# Reading a nanobody interface, mutation by mutation

The target is a glutaredoxin family protein from Caballeronia glathei, possibly a single domain of it.

Target sequence: MMASAPLKLYGRAWCHLCDDLRAGLEPIAAEFGVGIEWIDIDSDADPALVARYDERVPVLVLDGVELCHYHLDAPRVRAALNARATSS

Starting nanobody, numbered sequentially along the chain: QVQLVESGGGLVQPGGSLRLSCAASGFTVSNADLYWVRQAPGKGPEWLSHMRSGSGSTKYTDSVKGRFTISRDNAKNTLYLQMNSLKPDDTAVYYCVADVMLGTYRRYWGQGTQVTVSS

The predicted pose of the binder on its target:
Amino acid sequence: MMASAPLKLYGRAWCHLCDDLRAGLEPIAAEFGVGIEWIDIDSDADPALVARYDERVPVLVLDGVELCHYHLDAPRVRAALNARATSS
Amino acid sequence: QVQLVESGGGLVQPGGSLRLSCAASGFTVSNADLYWVRQAPGKGPEWLSHMRSGSGSTKYTDSVKGRFTISRDNAKNTLYLQMNSLKPDDTAVYYCVADVMLGTYRRYWGQGTQVTVSS
């Protein structure tokens, strides 16, 4: 059970790049015991998400900081998760 | 400028077949993720099929698997949906959709074509 904030993955349904990034992210998230929060930008809940992310998805964010978009940057994700784990 | 134009819809009896076409311009179909989506009256959009950019590998939702076939013709820059064994429940507006990387990754929709399956 994790108390730390999850990785946020902004994407859309039936999105190939989104699926590929998530698949690569899952083992890294599991290694660090961190959850992944999937956020569908096309939902009716927040139209500002489309304005912000429409041409940028998939976008991966940790603690308000964008780590990568379109393609997984595994070294940067690991570095960010390591830095958070050692500083708490 | 990217454009998708569907055609081939119409009225067909149950058990019949139709082939939908989606003529693309402004991008090369082999370089895009391509989809067929339908929307029946009073329902939300249903994503039916996907053809992956490059490889052309395909995926189908369970409701159409075995009856519908997505394909593309790179020489004509056109996407197709072959629909066989049509049922009244297949009645909908059918849209072709493309995810295209032209500087940024954008999703484009056609205007749709009506398919009506009725006896």

All structures and binding outcomes here are computed predictions, untested by experiment.

## 1. R107->Y

The binder's R107, in CDR3, hydrogen-bonds to the target backbone at A13 and W14 and lies against the target's R12, despite their like charges. Is R107->Y a gain, a loss or a wash?

Prediction: A loss, so the starting design remains the incumbent, the best so far. The variant cannot be placed reliably on the target. Arginine's reach and hydrogen-bond donors probably outweigh the nearby repulsion.

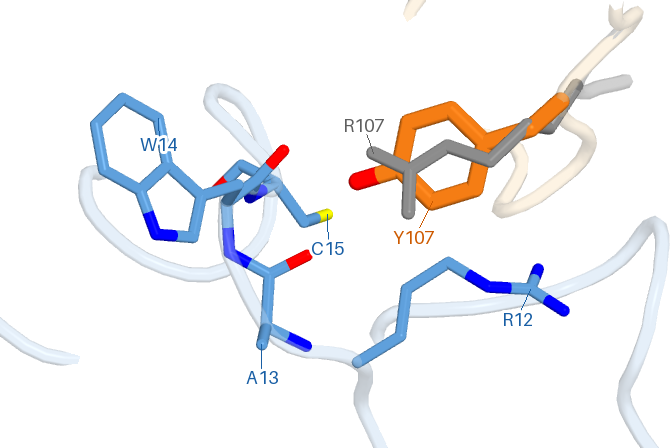
R107->Y overlaid on the earlier pose near target R12, A13, W14 and C15, with the old side chain gray, the new one orange and target residues blue. Only one of the repeated predictions is pictured each time, with dashes for its possible hydrogen bonds; some don't hold up in repeat predictions, and the text doesn't count them.

## 2. T104->P

In CDR3, the binder's T104 rests against the target's E55 and hydrogen-bonds to it. Does T104->P hurt or help binding?

Prediction: Neither, and T104 stays. Proline only grazes the target's Y70, and the binder's R107 loses contact with target R12. Threonine's hydrogen bond appears dispensable, though proline's rigidity might be compensating.

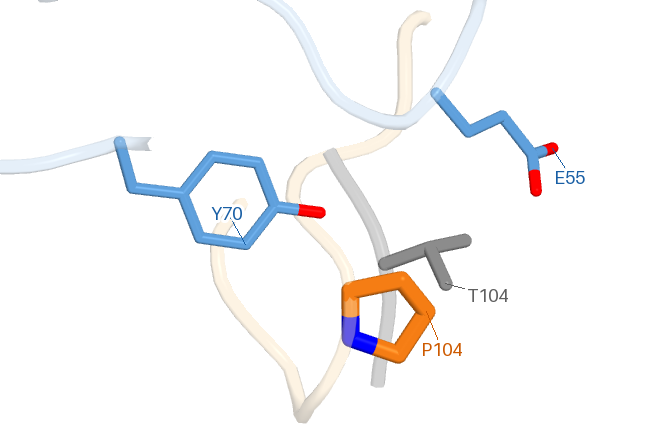
T104->P with target E55 and Y70.

## 3. K59->I

The binder's K59, in CDR2, leans on the target's W14. Does K59->I make the nanobody a weaker binder?

Prediction: No, binding is about the same, and the incumbent stands. The shorter, branched isoleucine makes no lasting contact with the target, suggesting that lysine's contact adds little.

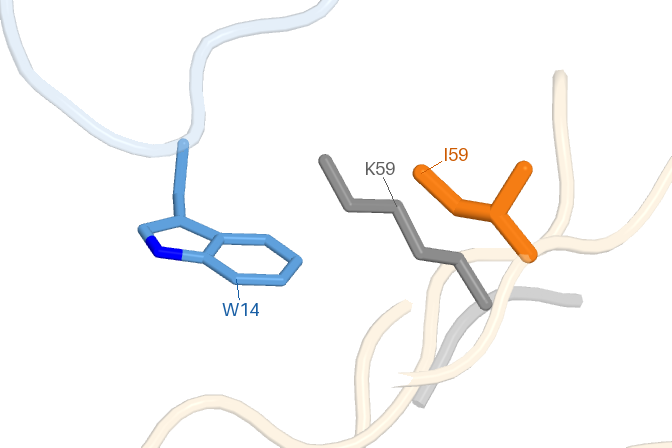
K59->I beside target W14.

## 4. D33->G, T104->F and Y105->F

The binder's D33, in CDR1, touches and hydrogen-bonds to target H16, while T104 bonds to target E55. Its Y105, in CDR3, sits against target L17 and Y70, bonding to Y70 through its own backbone. What do D33->G, T104->F and Y105->F together do to binding?

Prediction: They weaken it, and none is kept. No dependable binding arrangement emerges. Stripping polar groups from several contact residues may be too much, but no single mutation can be blamed.

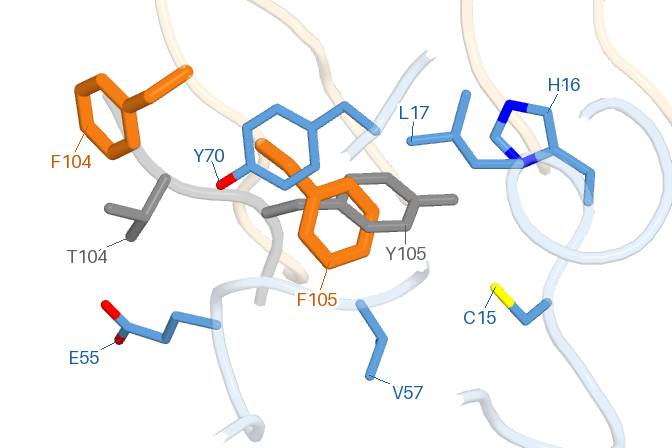
Y105->F and T104->F among target C15, H16, L17, E55, V57 and Y70.

## 5. D33->Q, D99->V and R106->Y

The binder's D33 bonds to target H16. In CDR3, D99 brushes target W14, and R106 lies along target E55, forming a salt bridge. Would ordering D33->Q, D99->V and R106->Y together give us a better binder?

Prediction: No, a worse one, so the incumbent stays. The variant's position on the target is uncertain. Tyrosine cannot form the salt bridge, a plausible cost, but either aspartate could matter too.

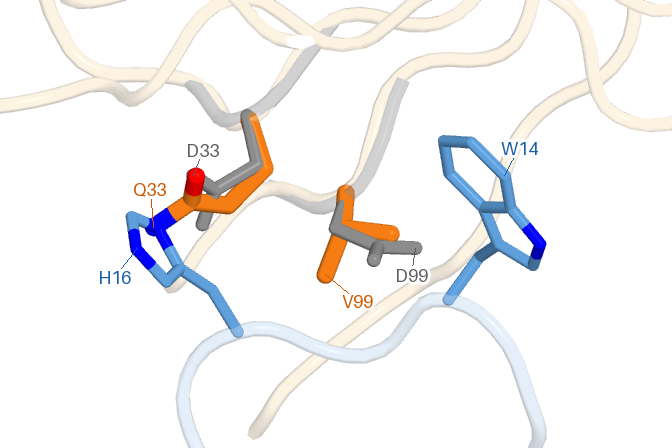
D33->Q and D99->V overlaid on the earlier pose near target W14 and H16.

## 6. Y35->M

The binder's Y35, in CDR1, presses against target W14 and hydrogen-bonds to its backbone. Is Y35->M a gain, a loss or a wash?

Prediction: A large gain, and this variant becomes the incumbent. Methionine keeps the W14 contact and gives up the hydrogen bond. The contacts alone do not explain the gain; perhaps a flexible, nonpolar chain fits around tryptophan better than a rigid ring does.

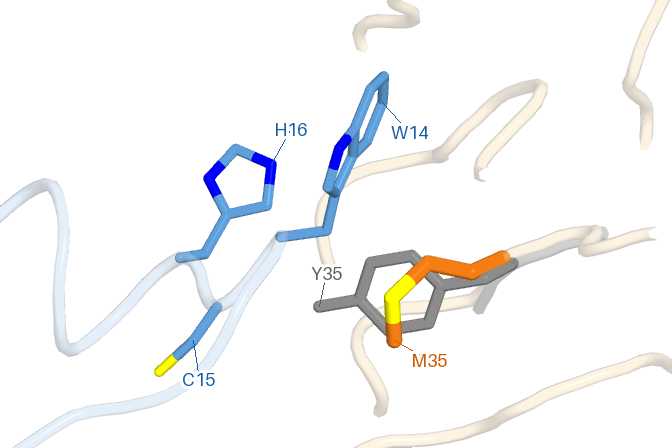
Y35->M beside target W14, C15 and H16.

## 7. Y105->H

The binder's Y105 nestles against target L17 and Y70, with its backbone bonded to Y70. Does Y105->H hurt or help binding?

Prediction: It helps, and H105 joins M35 in the incumbent. Histidine preserves those contacts and adds a hydrogen bond to the backbone of target V57, while a backbone-to-backbone bond forms with target E55. The smaller ring likely offers a nitrogen where the target's loop can use it.

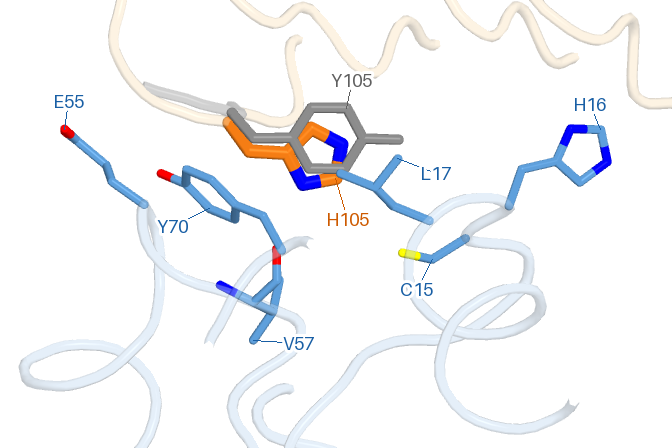
Y105->H among target C15, H16, L17, E55, V57 and Y70.

## 8. D99->R

In the incumbent, D99 only skims the target's W14 and C15. Does D99->R make the nanobody a weaker binder?

Prediction: Yes, far weaker, and D99 stays. Arginine reaches target V57 and hydrogen-bonds to its backbone. Meanwhile the binder's M35 loses contact with target W14, its M101 leaves target Y70, and its T104 stops bonding to target E55. The long side chain seems to win its new contact by displacing the surrounding interface.

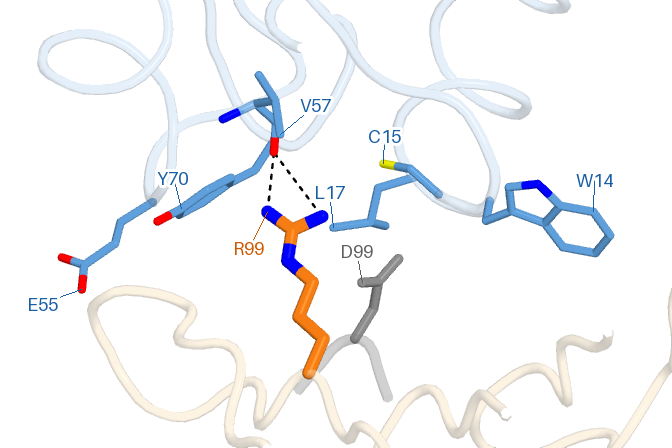
D99->R with target W14, C15, L17, E55, V57 and Y70.

## 9. G103->L

The binder's G103, in CDR3, makes only glancing contact with target Y70. What does G103->L do to binding?

Prediction: It weakens binding, so glycine is retained. Leucine finds no stable partner on the target. Glycine permits backbone angles that other residues resist, and the loop may need that freedom to position its neighbours.

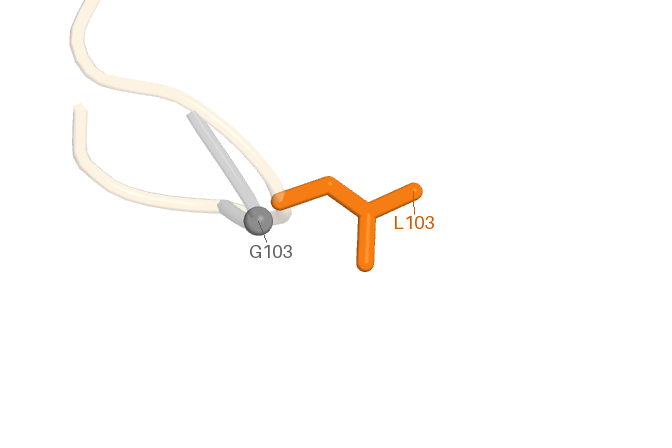
G103->L, with no target residue near enough to draw.

## 10. A32->G

The binder's A32, in CDR1, has no persistent contact with the target. Would ordering A32->G give us a better binder?

Prediction: No, an equivalent one, and A32 stays. Glycine also remains clear of the target. The binder's R52 picks up a hydrogen bond to target H16, evidently without much net benefit.

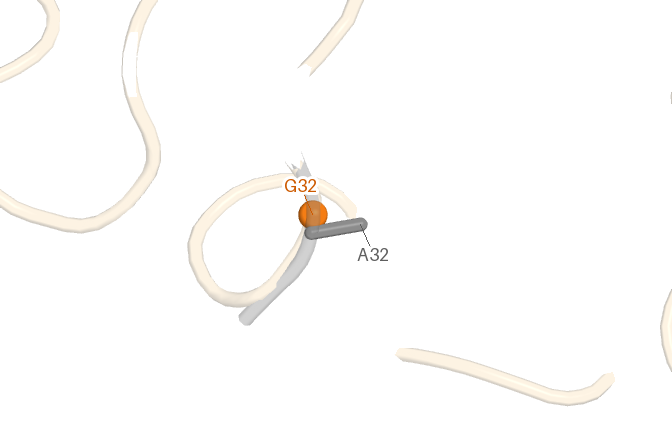
A32->G, with no target residue close enough to show.

## 11. L34->M, R52->L and G54->K

In CDR2, the binder's R52 lies against target H16 and forms a salt bridge with target D20. Its L34, in CDR1, and G54, in CDR2, make no sustained target contact. Are L34->M, R52->L and G54->K together a gain, a loss or a wash?

Prediction: A gain, and all three enter the incumbent. L52 keeps the H16 contact without the salt bridge, and the binder's D33 no longer rests against H16. M34 and K54 do not engage the target. Leucine may suit the histidine ring, but indirect effects of the other mutations could equally be responsible.

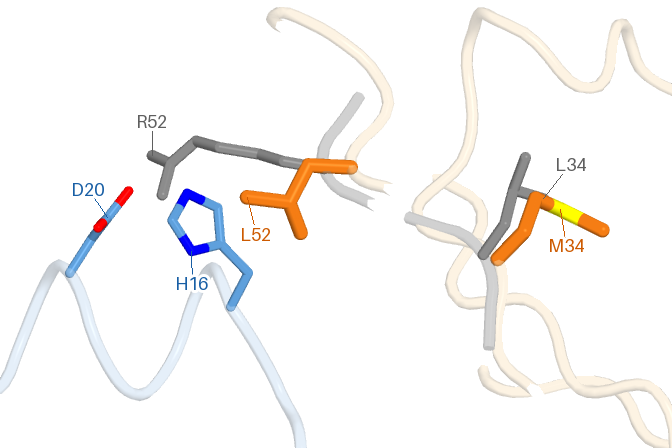
R52->L and L34->M with target H16 and D20.

## 12. R106->P

The binder's R106 still runs alongside target E55 and pairs with its negative charge. Does R106->P hurt or help binding?

Prediction: It hurts badly, and the incumbent stands. The variant has no trustworthy placement on the target. Proline removes the charge and constrains the backbone, and either could unsettle CDR3.

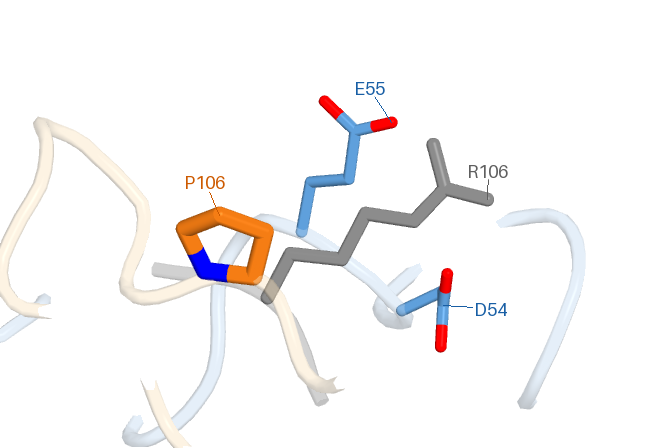
R106->P overlaid on the earlier pose near target D54 and E55.

## 13. R106->N

The same binder arginine, with its salt bridge to target E55, now gives way to a short, neutral amide. Does R106->N make the nanobody a weaker binder?

Prediction: Yes, far weaker, so R106 stays. Again the complex cannot be modelled with confidence. Asparagine lacks proline's backbone constraint, which points to arginine's charge and reach as the shared loss. That also fits the earlier variant containing R106->Y.

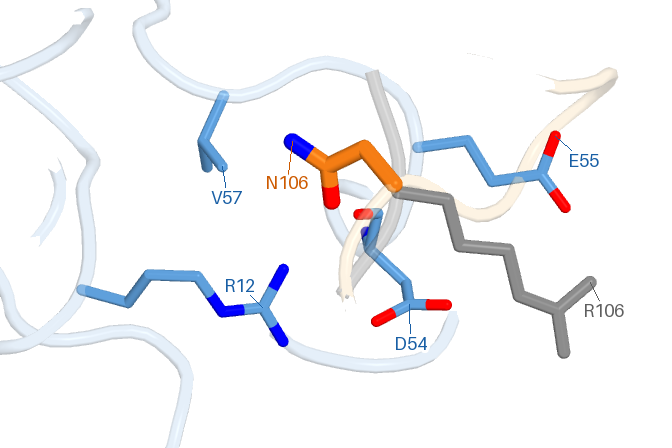
R106->N overlaid on the earlier pose near target R12, D54, E55 and V57.

## 14. L52->Y

The incumbent's L52 sits against the target's H16, a helix residue. What does L52->Y do to binding?

Prediction: It weakens binding, and leucine is kept. Tyrosine touches H16 too, so the contacts do not account for the difference. A broad, rigid ring may fit this spot less comfortably.

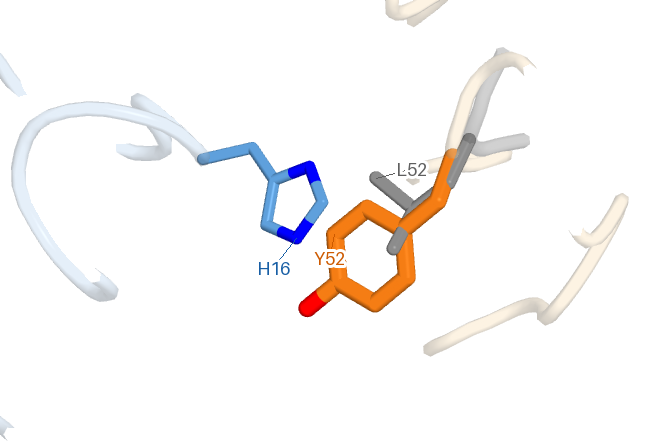
L52->Y beside target H16.

## 15. H105->F

The binder's H105 contacts target L17 and Y70, hydrogen-bonds to the backbone of target V57, and bonds through its own backbone to Y70. Would ordering H105->F give us a better binder?

Prediction: No, a worse one, and H105 stays. Phenylalanine preserves the L17 and Y70 interactions but has no polar atom to offer V57. Tyrosine also lacked that bond, so it is the likely source of histidine's advantage over both.

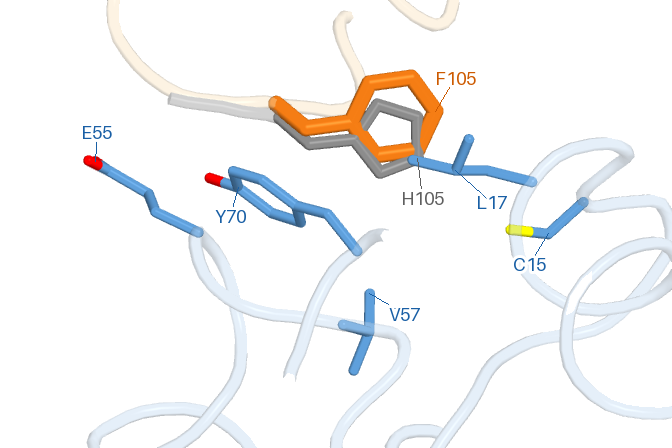
H105->F among target C15, L17, E55, V57 and Y70.

## 16. D99->E

The binder's D99 lightly touches target W14 and C15. Is D99->E, which keeps the charge and adds one carbon, a gain, a loss or a wash?

Prediction: A large loss, and D99 is retained. Glutamate presses against C15. Since longer side chains of either charge fare much worse, limited room is the likelier explanation. The earlier D99->V came with other mutations and cannot settle the matter.

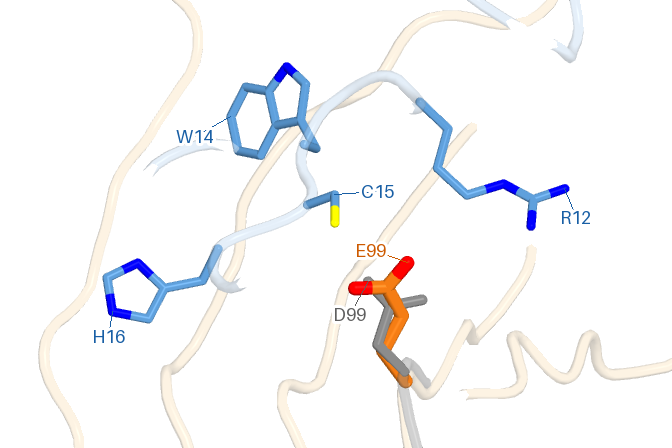
D99->E with target R12, W14, C15 and H16.

## The best design and what the target wants

The best design carries L34->M, Y35->M, R52->L, G54->K and Y105->H. Its interface is modelled with confidence, and it is predicted to bind far better than the starting nanobody.

Final sequence: QVQLVESGGGLVQPGGSLRLSCAASGFTVSNADMMWVRQAPGKGPEWLSHMLSKSGSTKYTDSVKGRFTISRDNAKNTLYLQMNSLKPDDTAVYYCVADVMLGTHRRYWGQGTQVTVSS

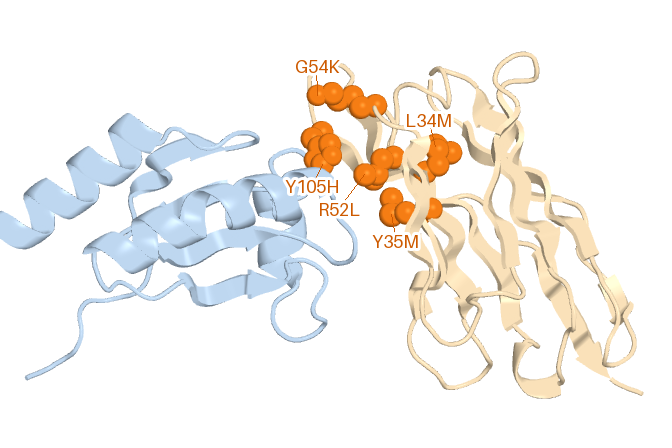
The whole final complex, with the target pale blue, the binder pale orange and side chains that differ from the start as orange spheres.

The predictions favor a binder that surrounds the target's W14 with M35, W47, H50 and K59. Flexible, nonpolar methionine at 35 is the clearest gain, while K59 appears replaceable. Against target H16, they prefer leucine to tyrosine at binder position 52, though leucine's advantage over arginine is never isolated.

In CDR3, they favor histidine at 105, a ring that can meet target L17 and Y70 while bonding to the V57 backbone. Arginine at 106 pairs with target E55, and arginine at 107 bonds to the target backbone at A13 and W14. The binder's M101 adds contact with Y70, and position 104 tolerates threonine or proline.

The predictions argue against replacing either of these arginines with the neutral residues tried, lengthening the binder's D99, or putting leucine in place of its G103. Even positions that scarcely meet the target can demand a small residue, and a new contact is favored only when the rest of the interface accommodates it.